The target is a helix-turn-helix transcriptional regulator from Anaerotignum.

Target sequence: MFFFFFFWEFPNILSERLTHAMEKMNMDISTLALLANISPVTVQRWLSGEYEPRNKNLRAIAHVLNTSSSYLNGEVN

Starting nanobody, numbered sequentially along the chain: QLQLVESGGGLVQAGGSLRLSCTASGRATYMGWFRQGPGKEREFVALINTDDGITYYADSVKGRFTISRDNAKNTLYLQMNSLKSEDTAVYYCAANRVTRPTGISDIYWGKGTRVTVSS

All structures and binding changes here are a model's predictions of each variant's interface, not measurements.

## Mutant 1: position 105

Changing serine 105 to glutamine, in the binder's CDR3 loop, made predicted affinity fall sharply. Ser105 had hydrogen-bonded to target Asp28 through its side chain, and to Asp28 and Ser30 through its backbone. The mutant could not be placed reliably, perhaps because glutamine was too long for this close polar fit.

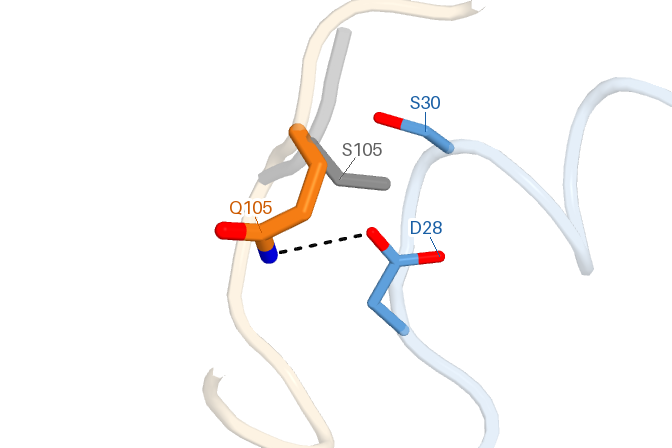
Serine 105 to glutamine near target Asp28 and Ser30, with the old side chain gray, the new one orange and target residues blue. Only one of the repeated predictions is pictured each time, with dashes for its possible hydrogen bonds; the text counts only contacts that most of the models share.

## Mutant 2: position 102

Threonine 102 to glycine, also in CDR3, was predicted to be deleterious. Threonine had rested against target Thr19, Met22 and Leu47, whereas glycine only grazed the surface. Lost packing or a looser loop may explain the fall.

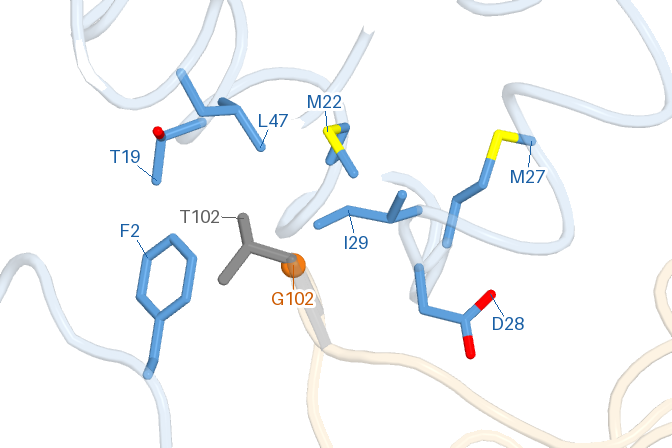
Threonine 102 to glycine, with target residues including Thr19, Met22 and Leu47.

## Mutant 3: positions 30, 47 and 98

With tyrosine 30 to phenylalanine in CDR1, leucine 47 to tryptophan in the framework and valine 98 to tyrosine in CDR3, predicted affinity fell. Trp47 reached more of the target, but Phe30, lacking a hydroxyl, lost the hydrogen bond to the backbone of target Met25, as did binder Asn49. Tyr98 gave up contact with target Asn26. No single change could be blamed, and the starting design remained the parent sequence.

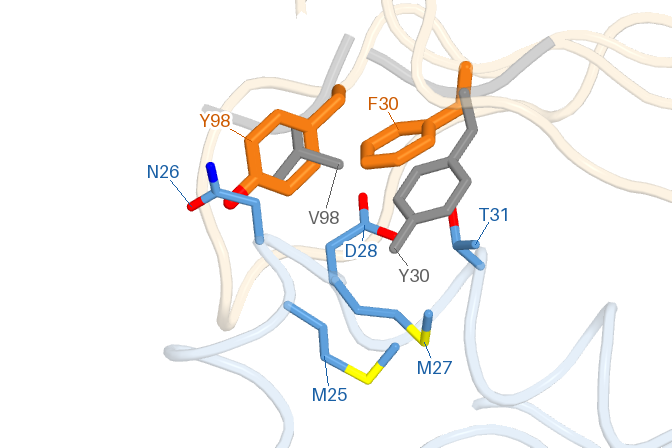
Tyrosine 30 to phenylalanine and valine 98 to tyrosine, beside target Met25 through Asp28.

## Mutant 4: position 103

Glycine 103 to alanine in CDR3 raised predicted affinity and was carried forward. The backbone hydrogen bond to target Ile29 persisted while neighboring contacts shifted. Binder Asn96 gained a hydrogen bond to target Asp28 and binder Ile104 reached target Pro40, although binder Thr102 and Ser105 lost some contact. Alanine restricts the backbone more than glycine does, so it may have steadied the loop.

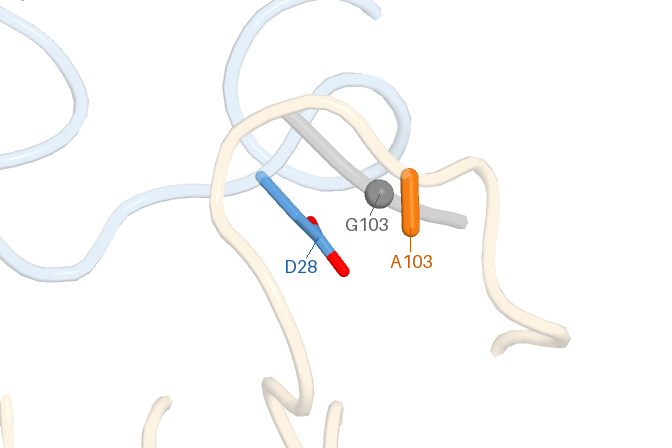
Glycine 103 to alanine, shown with target Asp28.

## Mutant 5: positions 30, 98 and 100

Tyrosine 30 to phenylalanine, valine 98 to isoleucine and arginine 100 to glutamate were together predicted to be strongly deleterious. No dependable binding mode emerged. The hydroxyl that had bonded to target Met25 was gone, and Glu100 may have been repelled by target Asp28, which the arginine had brushed.

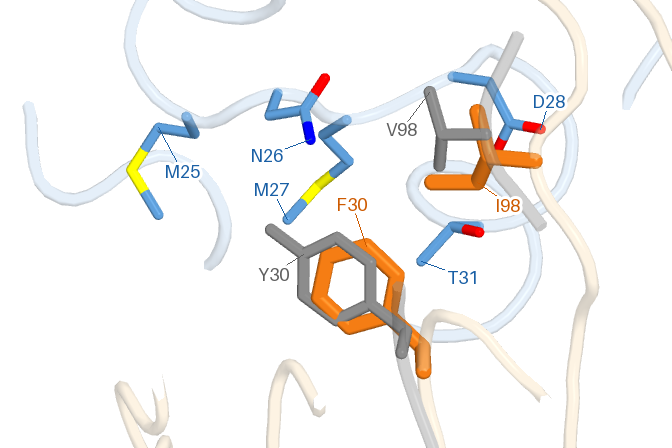
Tyrosine 30 to phenylalanine and valine 98 to isoleucine, near target Met25 through Asp28.

## Mutant 6: position 96

Asparagine 96 to lysine, at the start of CDR3, was predicted to be neutral and was not kept. Asparagine had hydrogen-bonded to target Asp28 and Thr31, while lysine formed a salt bridge with Asp28 and bonded to Ser30 and Thr31. Losses elsewhere, including binder Ser105's backbone bond to target Ser30, may have offset the charge pairing.

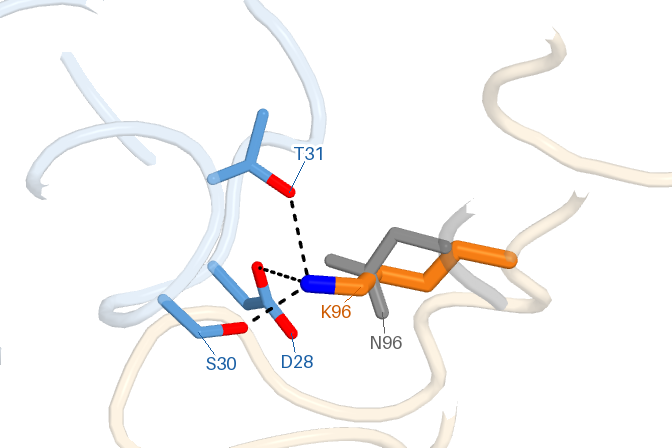
Asparagine 96 to lysine, with target Asp28, Ser30 and Thr31.

## Mutant 7: position 29

Threonine 29 to asparagine in CDR1 left predicted affinity about level. Both small polar residues only skimmed target Asn26, so there was apparently little to gain or lose. The parent sequence kept threonine.

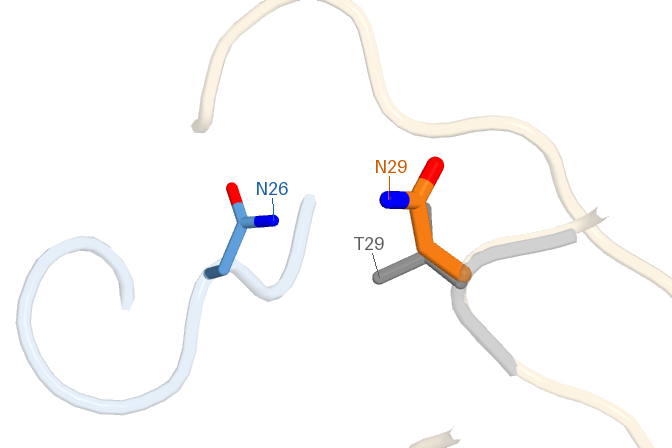
Threonine 29 to asparagine beside target Asn26.

## Mutant 8: positions 29, 101 and 105

When threonine 29 to isoleucine was combined with proline 101 to glutamine and serine 105 to arginine, predicted affinity fell steeply. The mutant's placement was uncertain. In the parent sequence, Pro101 had lain against target Met22 and Glu23 and shared a backbone hydrogen bond with target Ile29. Losing its rigid ring, or crowding the serine's site with arginine, could have disrupted CDR3.

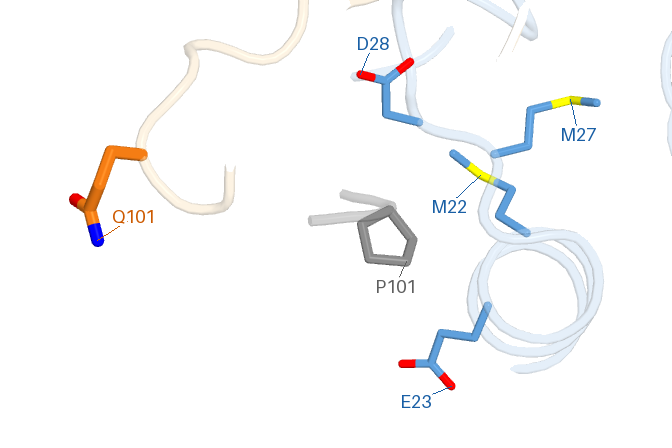
Proline 101 to glutamine, overlaid on the parent sequence's pose, near target Met22 and Glu23.

## Mutant 9: position 30

Tyrosine 30 to leucine was predicted to be neutral and was not adopted. Leucine lost the hydrogen bond to target Met25 but preserved the packing against target Met27 and Thr31. This suggested that packing mattered more here than the hydroxyl, whose absence was therefore unlikely to be the whole explanation for the phenylalanine mutants.

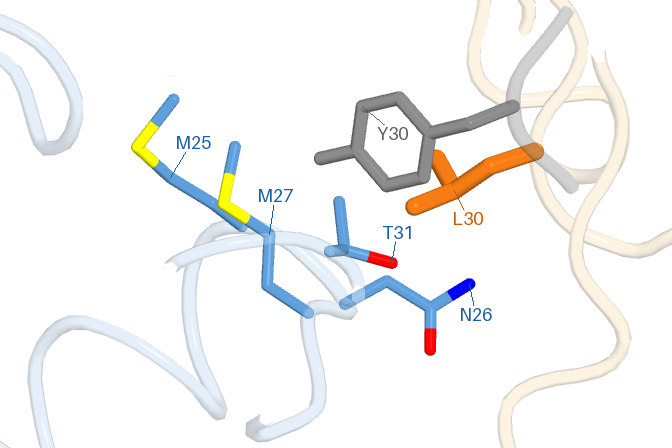
Tyrosine 30 to leucine, with target Met25, Met27 and Thr31.

## Mutant 10: positions 47, 98 and 103

Leucine 47 to arginine, valine 98 to alanine and alanine 103 to lysine brought a large fall in predicted affinity, with no convincing complex. Binder Leu47 had met target Leu35, a hydrophobic partner poorly suited to a charge. Trimming Val98 may also have cost packing against target Asn26 and Asp28, and lysine may have crowded the backbone pairing with target Ile29.

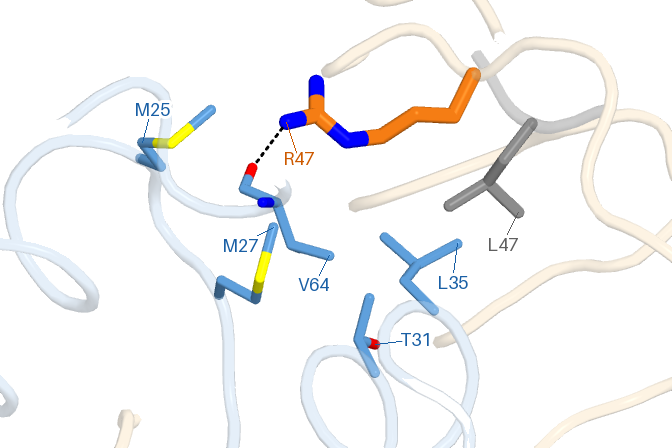
Leucine 47 to arginine, with target residues including Thr31, Leu35 and Val64.

## Mutant 11: positions 30, 96 and 102

The combination of tyrosine 30 to proline, asparagine 96 to glycine and threonine 102 to alanine was predicted to be highly deleterious. Without a trustworthy structure, the cause could only be inferred. Glycine had no side chain to bond with target Asp28 and Thr31, and proline may have distorted CDR1.

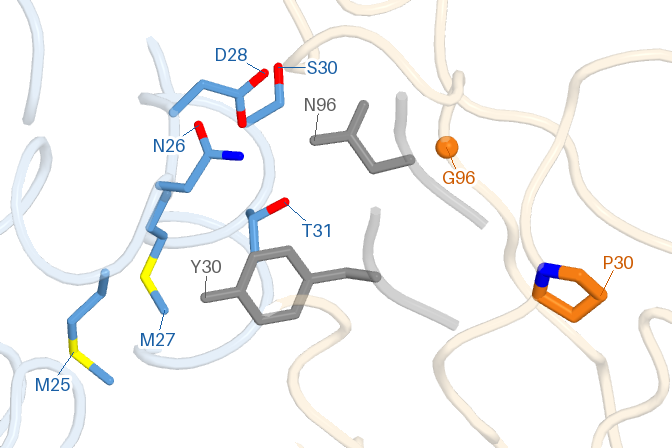
Tyrosine 30 to proline and asparagine 96 to glycine, overlaid on the parent sequence's pose, near target Met25, Asp28 and Thr31.

## Mutant 12: positions 51, 56 and 105

Aspartate 51 to isoleucine and tyrosine 56 to phenylalanine, in the CDR2 region, accompanied serine 105 to glutamine, and predicted affinity fell greatly. Position 51 still grazed target Asn26, and position 56 still met target Met25. Gln105 kept the backbone bond to target Ser30 but lost serine's bond to Asp28. Its effect alone in mutant 1 made glutamine the likeliest cause.

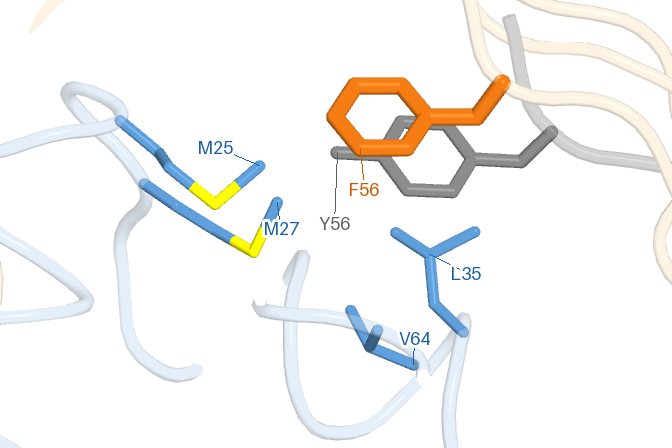
Tyrosine 56 to phenylalanine among target Met25, Met27, Leu35 and Val64.

## Mutant 13: positions 29, 102 and 103

Threonine 29 to asparagine, threonine 102 to glycine and alanine 103 to glycine together lowered predicted affinity. Gly102 gained a backbone hydrogen bond to target Met27, and Gly103 kept the one to target Ile29, so these contacts did not explain the fall. Adjacent glycines may have left CDR3 too flexible.

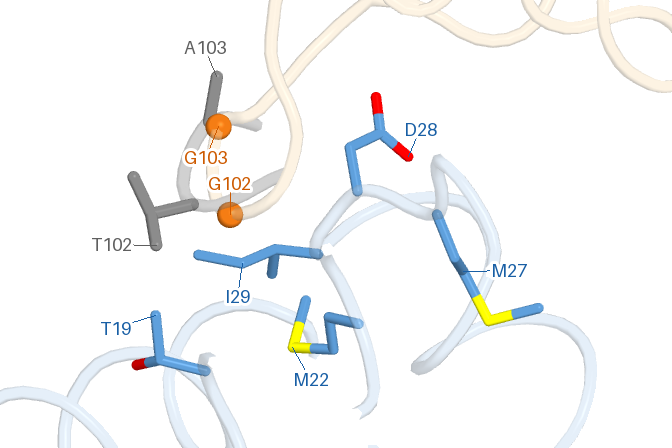
Threonine 102 to glycine and alanine 103 to glycine, near target Met27, Asp28 and Ile29.

## Mutant 14: position 107

Isoleucine 107 to phenylalanine, near the end of CDR3, was predicted to be beneficial and joined Ala103 in the parent sequence. The ring retained isoleucine's contacts with target Ser30 and Leu34 and added Thr31, plausibly covering that helix more fully. Elsewhere, binder Tyr56 gained a hydrogen bond to the backbone of target Val64, while binder Trp109 lost touch with target Leu34.

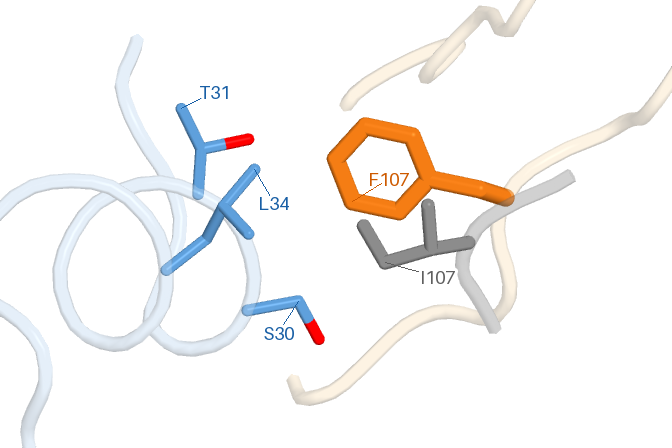
Isoleucine 107 to phenylalanine beside target Ser30, Thr31 and Leu34.

## Mutant 15: positions 52, 96 and 102

With aspartate 52 to serine, asparagine 96 to lysine and threonine 102 to glycine, predicted affinity rose, and all three entered the parent sequence. Lys96 again replaced a hydrogen bond to target Asp28 with a salt bridge and bonded to Ser30 and Thr31. Position 52 in CDR2 made no lasting contact before or after, though nearby Ile54 now reached target Met25 and Asn66. Position 102 remained marginal. Earlier, Lys96 alone had been neutral and Gly102 deleterious, so the gain may have come from Ser52, the combination or the altered parent sequence.

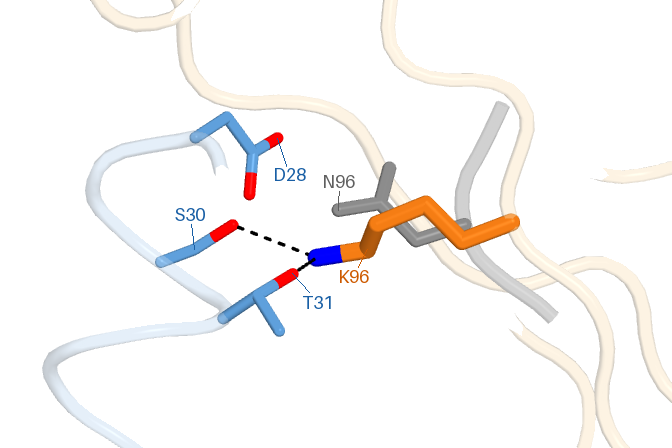
Asparagine 96 to lysine near target Asp28, Ser30 and Thr31.

## Mutant 16: position 56

Tyrosine 56 to arginine was predicted to be deleterious. Tyrosine had packed against target Leu35 and Val64 and bonded to the Val64 backbone. The binder now sat differently, with arginine hydrogen-bonding to target Ser30 and Thr31, probably because a charged side chain suited the hydrophobic patch poorly.

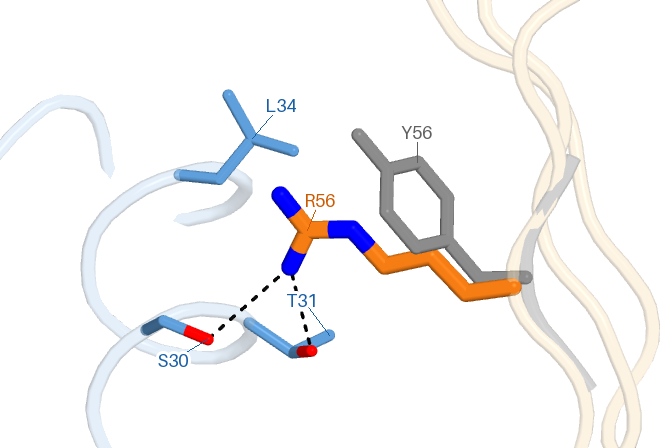
Tyrosine 56 to arginine near target Ser30, Thr31 and Leu34, with the old binder overlaid on the new pose.

## Mutant 17: positions 56, 98 and 101

Tyrosine 56 to isoleucine, valine 98 to lysine and proline 101 to tyrosine made predicted affinity fall markedly, and the binding mode was unresolved. Each change replaced a residue that had packed against the target, at Leu35 and Val64, Asn26 and Asp28, and Met22 and Glu23, respectively. Any of them could have contributed.

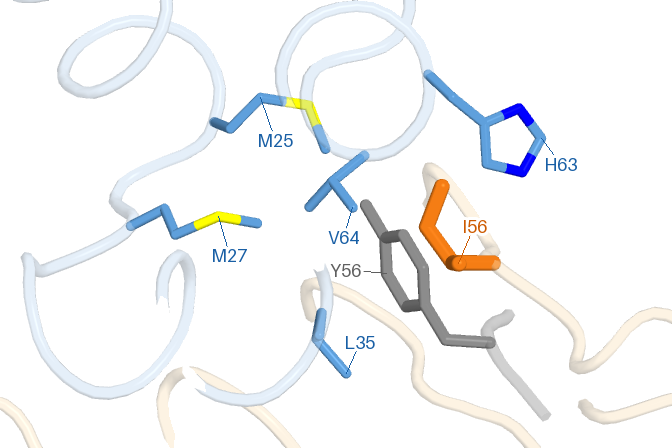
Tyrosine 56 to isoleucine, with target residues including Leu35, His63 and Val64.

## What the predictions favor

The best design was mutant 15, with predicted affinity far above that of the starting design and a confidently modelled interface. It carried aspartate 52 to serine, asparagine 96 to lysine, threonine 102 to glycine, glycine 103 to alanine and isoleucine 107 to phenylalanine.

Final sequence: QLQLVESGGGLVQAGGSLRLSCTASGRATYMGWFRQGPGKEREFVALINTDSGITYYADSVKGRFTISRDNAKNTLYLQMNSLKSEDTAVYYCAAKRVTRPGAISDFYWGKGTRVTVSS

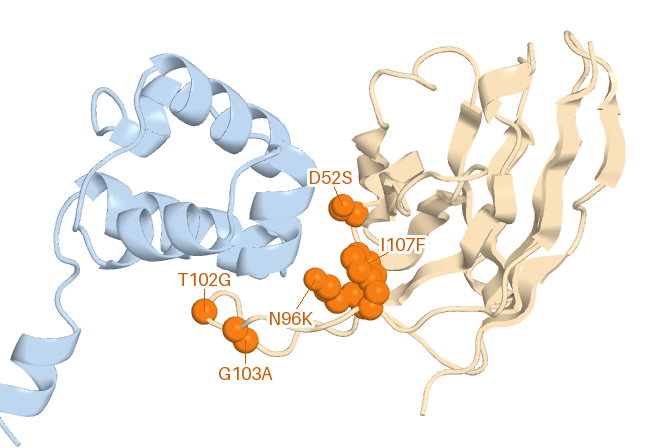
The final complex, with the target pale blue, the binder pale orange and side chains that differ from the start as orange spheres.

The predictions favor a CDR3 fitted closely to target Asp28 through Thr31. On the binder, this means Pro101 and Ala103 pairing with the backbone of target Ile29, a small hydrogen-bonding serine at 105, and lysine or asparagine at 96 facing target Asp28.

Around this polar center they favor hydrophobic packing: binder Phe107, Phe34 and Phe44 on target Leu34, binder Leu47 and Tyr56 on target Leu35, and tyrosine or leucine at binder position 30 against target Met27. Binder Val98 covered the target's Asn26 and Asp28 loop, although it, like Leu47 and Pro101, was never changed alone.

The predictions argue against long side chains at binder position 105 and arginine at 56. More tentatively, since the evidence came from combined changes, they disfavor a charge at 47, glycines at both 102 and 103, and the loss of Pro101.